Interviewer: The target is the outer-membrane lipoprotein LolB from Burkholderiales.

Target sequence: MPSNPARRTPTMAWPAALPLLAALLAGCATPPPPAGEGAEPAWSGRLALLVQAEPPQRASVAFDLRGRPQRGELLLSGPLGQTLAQVRWDEAGAWLQRPDGTAERHPDMAALTEALTGAALPLAALFDWLDGRPTEVAGWKLLDLDAAAGRLHARRHAPAPLVDLRVAWQPGRP

Starting minibinder sequence: SDETDLEMLEVMYDQFLEYLKANGLEGLDPNSEEFKERFYDFRKNFFGDDAEEVFEKFWKKNQ

Structure prediction before any mutation:
């Protein structure tokens, strides 16, 4: 007895068909980063975000993150690895580009993540958490962190609305 | 909270349906044990083993 799985429209922010092909051809995925250099930190995995606003904001995507809080890149991808958005930031600002050619410039990653999801995300703490350091952030509780298993669960209880963030990634060293 | 975790499972369920489509499994019967097992495995990366009770609550609610 199905519980209406087909009834749920997937919460998708992007039309999928045509931008997928363009994103593949425009591919930042083609030139790999230089191998063997003192490589900057990088993580690959999936994230799920719930912002309990009215209406609720929801996202579940694959990600590839690299860099550091002051400068980095984040690639967001759908279920088959199709690019949904590329984000870059440095000390001058934050920039998001989508496969259809639209682009957004923001003063920093807090502004970009707030515009994208409805809640400013704590980027510096996220880097610490992914590296297994349980840094405290005002307004957030770290409910689970197991970097050896590649799992974190963080929740913002203040300010409203509530934000629930879960990340699962491929762990580095055990 | 259970309510927040159930809502998060709804988010993951929507993504799972897209994953099935992308992998040629659209025809998998939503009532089958195989469907349940595949979704259980899909969400496991986020919840670990200690969230099994919430998964079963979600499953019963959505039968």
């Amino acid at each position: 007895m199905p519980s209406n799985p087909a009834r749920r429209t997937p919460t998708m922010a992007w039309p999928a068909a045509l931008p997928l092909l363009a994103a593949l051809l425009a591919g930042c995925a083609t030139p790999p980063p230089p191998a063997g250099e003192g490589a900057e930190p990088a993580w690959s995995g999936r994230l799920a975000l719930l912002v309990q606003a009215e209406p609720p904001q929801r996202a579940s995507v694959a990600f590839d993150l690299r860099g550091r809080p002051q400068r980095g890149e984040l690639l967001l991808s759908g279920p088959l690895g199709q690019t949904l958005a590329q984000v870059r930031w440095d000390e001058a600002g934050a920039w998001l580009q989508r496969p259809d050619g639209t682009a957004e410039r923001h003063p920093d990653m807090a502004a970009l993540t707030e515009a994208l999801t409805g809640a400013a995300l704590p980027l510096a703490a996220l880097f610490d958490w992914l590296d297994g350091r349980p840094t405290e952030v005002a307004g957030w509780k770290l409910l689970d962190l197991d970097a050896a298993a590649g799992r974190l669960h963080a929740r913002r209880h203040a300010p409203a609305p509530l934000v629930d963030l879960r990340v699962a990634w491929q762990p580095g060293r055990p | 909270s259970d309510e927040t975790d159930l809502e998060m499972l709804e988010v993951m369920y929507d993504q799972f349906l897209e994953y099935l489509k992308a992998n040629g499994l659209e025809g998998l019967d939503p009532n089958s044990e195989e469907f349940k097992e595949r979704f259980y495995d899909f969400r496991k990366n986020f919840f670990g083993d200690d969230a099994e009770e919430v998964f079963e609550k979600f499953w019963k609610k959505n039968q």

Designer: Every structure and outcome here is a computer prediction, with nothing measured in a lab.

Interviewer: What does Tyr19Leu do in the binder's first helix?

Designer: It is predicted to strengthen binding. Tyrosine only grazes Pro79 in a target loop, whereas leucine rests against it, although binder Val11 loses contact with target Ser60. A smaller, branched hydrocarbon probably fits the proline ring better. Leu19 enters the parent sequence, the best design so far, on which each trial builds.

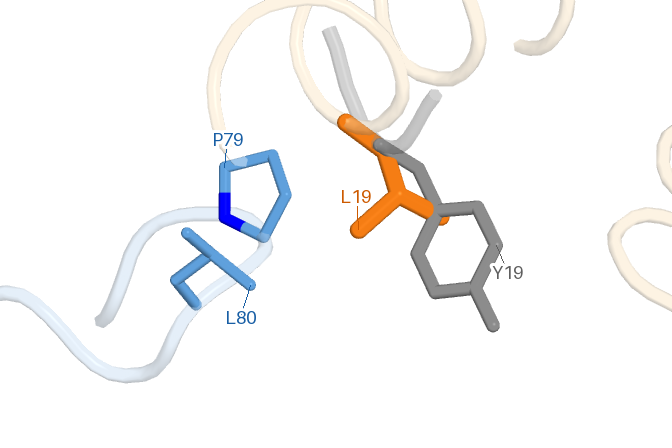
Tyr19Leu near target Pro79 and Leu80, with the old side chain gray, the new one orange and target residues blue. The close-ups each come from a single predicted structure, whose polar contacts are dashed; some don't hold up in repeat predictions, and the text doesn't count them.

Interviewer: How about Val11Leu/Leu19Phe, in the same helix?

Designer: That ranks lower. Leu11 trades valine's contact with target Arg58 for Ala48, Ala59 and Ser60. Phe19 loses target Pro79 and finds no steady partner, and binder Phe46 leaves target Ala48. An aromatic ring may fit poorly at position 19, but either change could be responsible.

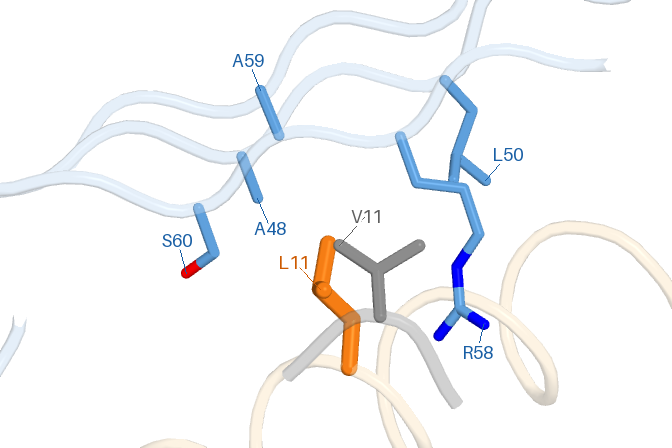
Val11Leu among target Ala48, Leu50, Arg58, Ala59 and Ser60.

Interviewer: And Thr4Ile/Glu18Leu, toward opposite ends of that helix?

Designer: The result is a better predicted binder, and both changes stay. Ile4 keeps threonine's contacts with target Arg155 and Asp164 and adds Leu162. Leu18 settles against target Pro79, which glutamate only brushed, while binder Phe46 loses target Ala48. Both changes bring hydrocarbon to nonpolar loop residues, a plausible benefit, though their shares cannot be separated.

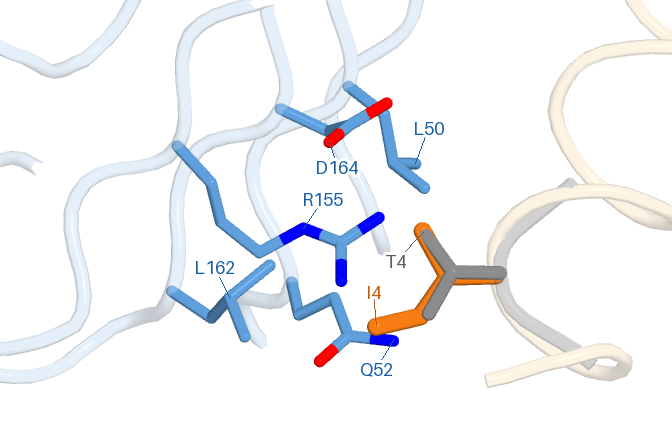
Thr4Ile beside target Arg155, Leu162 and Asp164.

Interviewer: What comes of Gln15Thr/Asn45Gln?

Designer: The pair ranks higher and joins the parent sequence. In the first helix, Thr15 retains glutamine's contacts with target Ser60 and Pro79 and adds a hydrogen bond to Ser60. In the second, Gln45 only skims target Arg151 and Ala168, much as asparagine did. Threonine's compact, polar side chain may suit its site, but this trial does not isolate it.

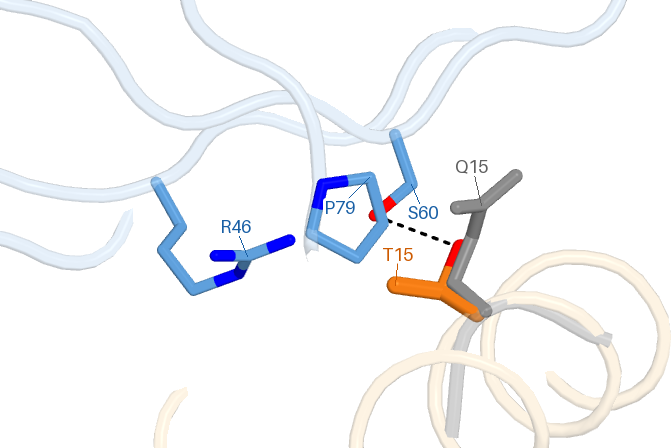
Gln15Thr near target Arg46, Ser60 and Pro79, with the old binder laid onto the new pose.

Interviewer: How does Val11Lys/Leu18Phe fare?

Designer: It is far less likely to bind, by the model. Val11 lay against target Arg58 and Leu18 against target Pro79, but the variant cannot be placed reliably, so its contacts are unknown. Lysine might repel the arginine, or phenylalanine might crowd the proline.

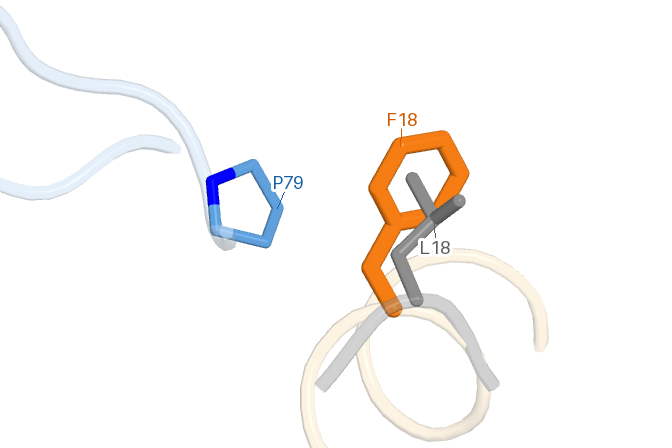
Leu18Phe beside target Pro79, with the variant laid onto the earlier design's pose.

Interviewer: What about Gln45Arg/Phe47Tyr, in the second helix?

Designer: This is predicted to weaken binding. Arg45 remains at the fringe of target Arg151 and Ala168, and Tyr47 meets target Arg166 as phenylalanine did. Binder Met8 gains contacts with target Leu50 and Arg166, but binder Phe46 loses its backbone hydrogen bond to Arg166. That loss, or extra positive charge near the target's arginines, could explain the drop.

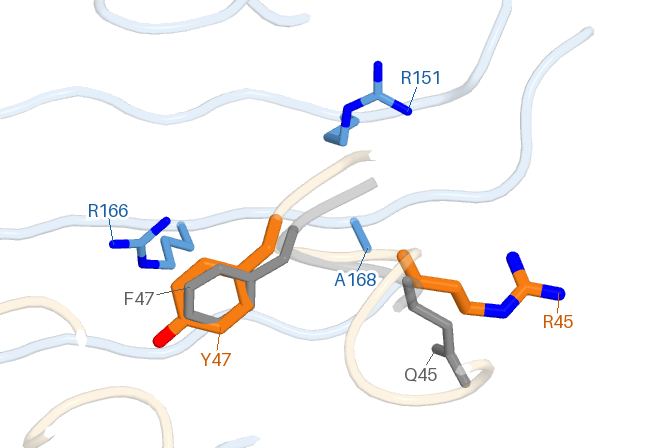
Gln45Arg/Phe47Tyr with target Arg151, Arg166 and Ala168.

Interviewer: And Val11Ile/Arg43Val, one change in each of those helices?

Designer: It ranks higher, and both are carried forward. Ile11 leans on target Arg58 as valine did, and neither residue at binder position 43 has a steady target contact. The binder shifts, bringing its Met8 to target Arg166, its Thr15 to target Arg46 and its Lys21 to target Leu80, while Met8 leaves target Leu49 and Asp164. The gain may come from this reseating, since the changed residues' own contacts do not explain it.

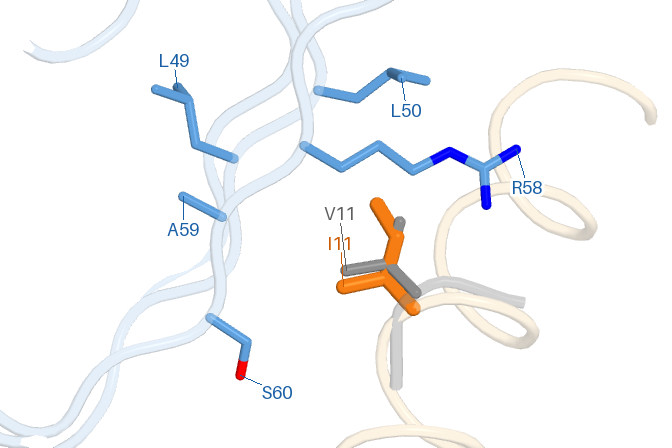
Val11Ile among target Leu49, Leu50, Arg58, Ala59 and Ser60.

Interviewer: What happens with Gly48Leu, in the loop after the second helix?

Designer: It makes a poorer predicted binder. Glycine only brushed target Arg151, while leucine reaches target Asp144. The binder moves, and its Thr15 and Phe42 both lose target Arg46. Glycine may allow a loop shape that keeps the helices seated.

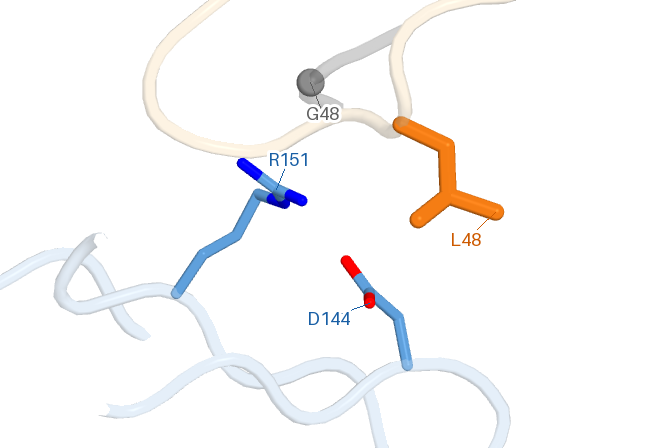
Gly48Leu with target Asp144 and Arg151.

Interviewer: How about Ile4Glu/Leu18Glu?

Designer: That ranks lower. In a shifted pose, Glu4 forms a hydrogen bond to target Gln52 and a salt bridge to Arg155, but gives up isoleucine's contact with Leu162 and lies near the negative Asp164. Glu18 still touches target Pro79. The new polar bonds apparently fail to repay the repulsion and the loss of nonpolar surface.

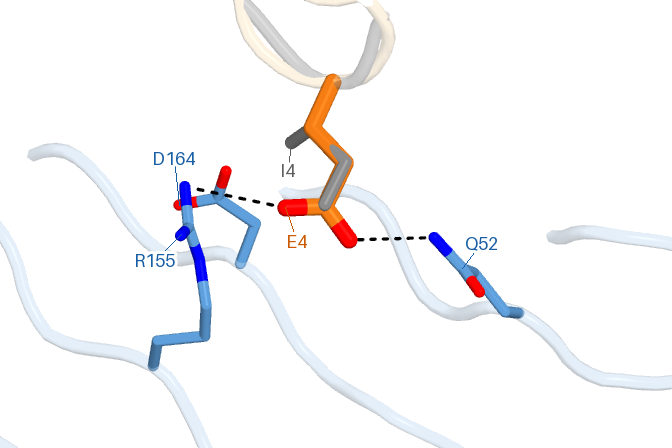
Ile4Glu near target Gln52, Arg155 and Asp164, with the old binder laid onto the new pose.

Interviewer: What does Ile11Pro/Ala22Leu do?

Designer: It is predicted to weaken binding greatly. Ile11 met target Arg58 and Ala22 met target Leu80, but no dependable arrangement emerges for the variant. Proline lacks the backbone hydrogen a helix needs and may distort the first helix, though the bulkier Leu22 could also contribute.

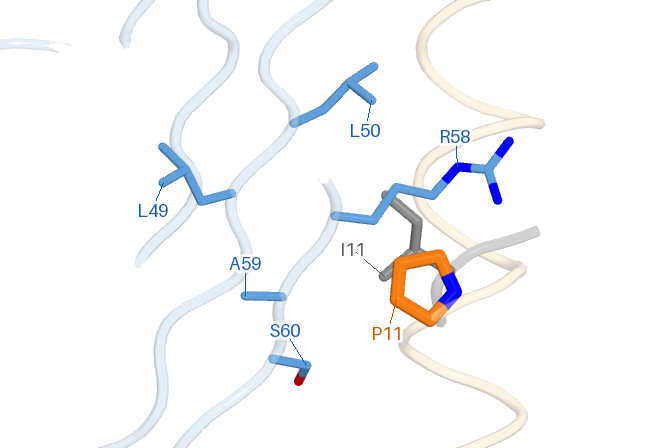
Ile11Pro with target Leu50, Arg58 and Ser60.

Interviewer: And Tyr40Phe, in the second helix?

Designer: Predicted binding is about the same, so the parent sequence keeps tyrosine. Neither ring has a steady contact with the target. Although the pose shifts, the hydroxyl seems to matter little.

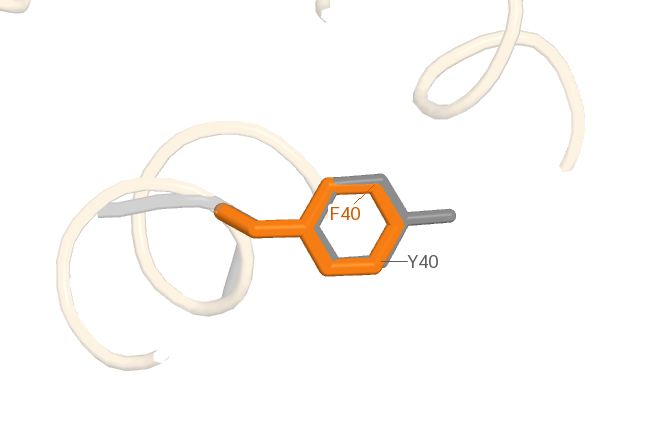
Tyr40Phe, with no target residue close enough to be drawn.

Interviewer: Where does Met8Phe/Ile11Asp rank?

Designer: Far lower. Phe8 keeps methionine's contacts with target Ala48 and Arg166 and adds Leu50 and Asp164. Asp11 still touches target Arg58, but without a salt bridge. As the binder shifts, its Ile4 moves from target Arg155 to Gln52, and its Asp5 loses a salt bridge to Arg155. The ring may displace the helix, or aspartate may be costly to shield from water.

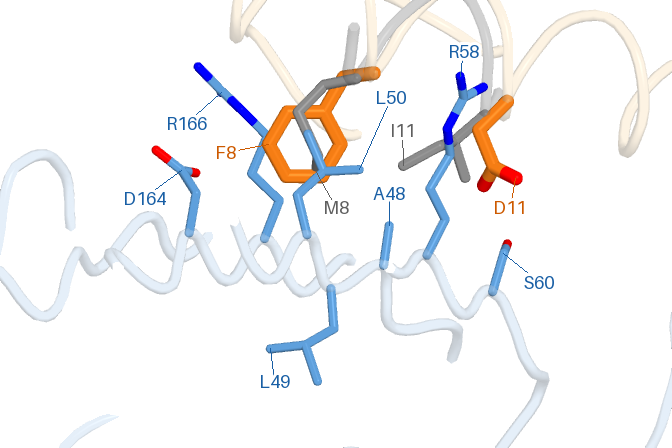
Met8Phe/Ile11Asp among target Ala48, Leu50, Arg58, Asp164 and Arg166.

Interviewer: What about Ile4Asp/Ala22Met?

Designer: It is a much poorer predicted binder. Asp4 hydrogen bonds to target Gln52 but loses isoleucine's fit against Arg155, Leu162 and Asp164, and puts a like charge near Asp164. Met22 touches target Leu80 as alanine did, and the shifted binder's Thr15 loses target Arg46. Together with the glutamate trial, this suggests that acids suit position 4 poorly, although neither appears alone.

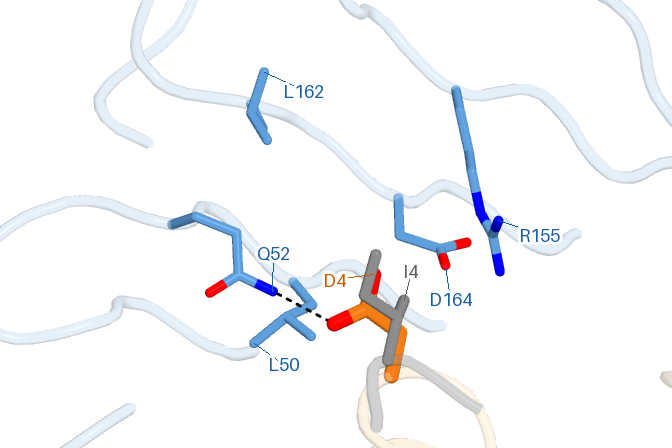
Ile4Asp beside target Gln52, Arg155, Leu162 and Asp164.

Interviewer: How does Met8Arg/Leu19Phe fare?

Designer: By the model, it is far less likely to bind. Arg8 has no steady partner, where methionine met target Ala48 and Arg166. The binder sits differently, with Phe19 against target Leu84 instead of leucine's partners, Arg46 and Pro79. Repulsion from target Arg166 and an awkward ring at binder position 19 are both plausible causes.

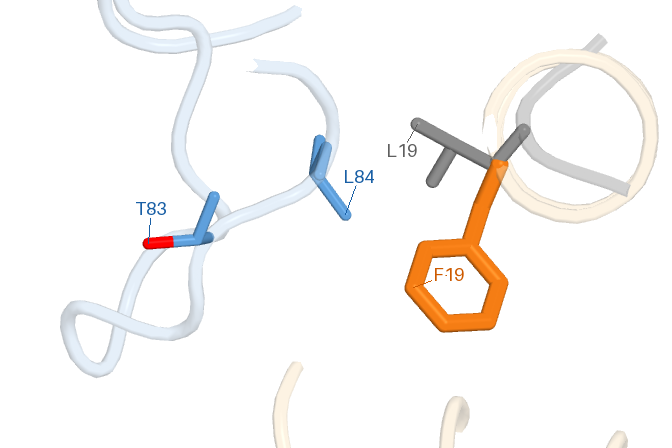
Leu19Phe near target Thr83 and Leu84, with the old binder laid onto the new pose.

Interviewer: And Thr15Gln/Leu19Tyr, which restores the starting residues there?

Designer: It ranks lower. Gln15 keeps the hydrogen bond to target Ser60 but loses Arg46 and Pro79, and Tyr19 only grazes those two, where leucine sat snugly. In the shifted pose, binder Lys21 leaves target Leu80, while binder Gln45 gains a hydrogen bond to target Arg46. Since glutamine can also bond to Ser60, close fit probably explains the advantage of Thr15 and Leu19 better than that bond does.

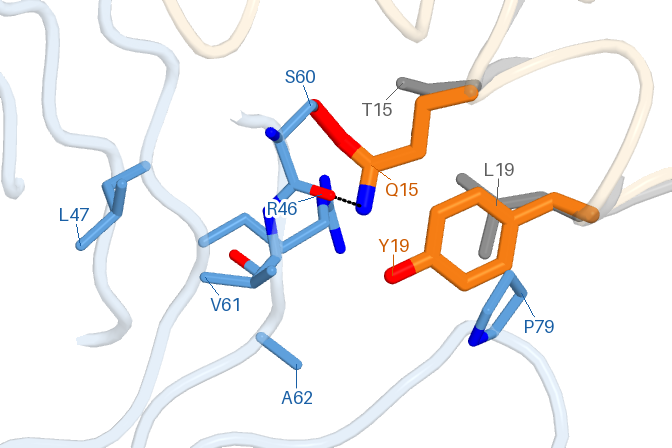
Thr15Gln/Leu19Tyr with target Arg46, Ser60 and Pro79.

Interviewer: What comes of Leu18Trp/Phe46Glu?

Designer: Predicted binding weakens sharply, and the variant has no trustworthy placement. Leu18 covered target Pro79, while Phe46 lay across target Arg46, Arg166, Val167 and Ala168. Glutamate's charge might seem to suit those arginines, but it probably cannot replace a broad ring. Tryptophan's bulk may also interfere.

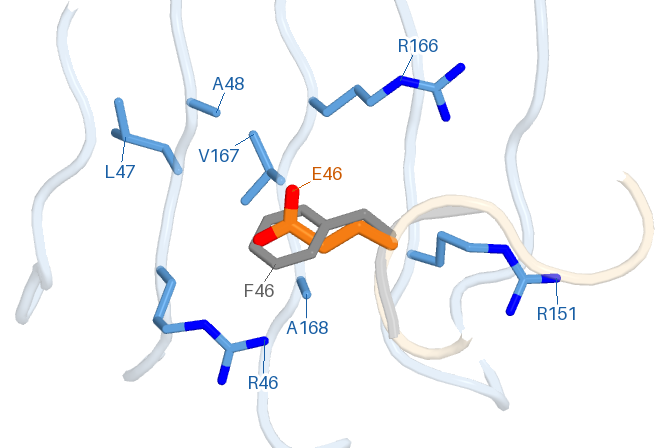
Phe46Glu among target Arg46, Arg166, Val167 and Ala168.

Interviewer: What does Asp5Trp do, early in the first helix?

Designer: It gives a poorer predicted binder. Aspartate formed salt bridges with target Arg155 and Arg166, whereas tryptophan finds no lasting contact, and the binder shifts. Those bridges appear to outweigh aspartate's closeness to target Asp164.

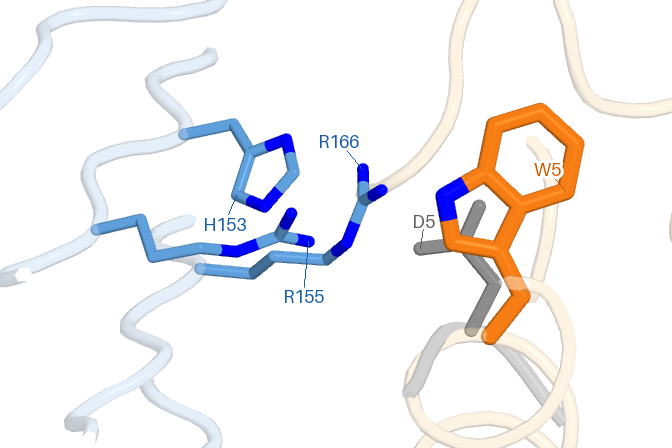
Asp5Trp near target His153, Arg155 and Arg166.

Interviewer: Which design ranks highest overall?

Designer: The one carrying Thr4Ile/Val11Ile/Gln15Thr/Glu18Leu/Tyr19Leu/Arg43Val/Asn45Gln. It ranks far above the start, and its interface is predicted with confidence.

Final sequence: SDEIDLEMLEIMYDTFLLLLKANGLEGLDPNSEEFKERFYDFVKQFFGDDAEEVFEKFWKKNQ

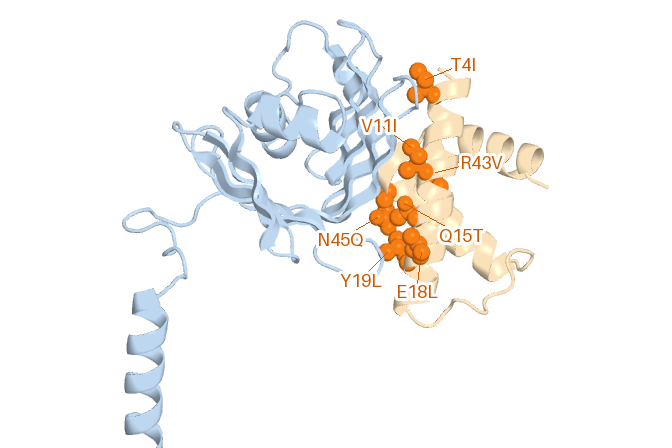
The final complex, with the target pale blue, the binder pale orange and side chains that differ from the start as orange spheres.

Interviewer: What does this target want from a binder?

Designer: The predictions favor a largely aliphatic face on the first helix: Ile4 against target Leu162, Met8 against target Ala48 and Arg166, and isoleucine or valine at position 11 against target Arg58. Binder Leu18 and Leu19 cover target Pro79, and binder Lys21 and Ala22 meet target Leu80. Leu19 has the clearest support, since most other changes come in pairs.

The favored polar residues have specific partners. Binder Asp5 bridges to target Arg155 and Arg166, and compact Thr15 bonds to target Ser60. Binder Glu7 and Glu10, never varied, pair with target Arg58. On the second helix, the predictions favor phenylalanines against the target's arginines, with Phe42 on Arg46, Phe47 on Arg166 and Phe46 across both, followed by glycine at position 48.

They disfavor replacing Asp5 with tryptophan or Gly48 with leucine. With the caution that paired changes require, they also argue against acids at binder position 4, arginine or phenylalanine at 8, charge or proline at 11, aromatic rings at 18 and 19, larger side chains at 22, and glutamate at 46.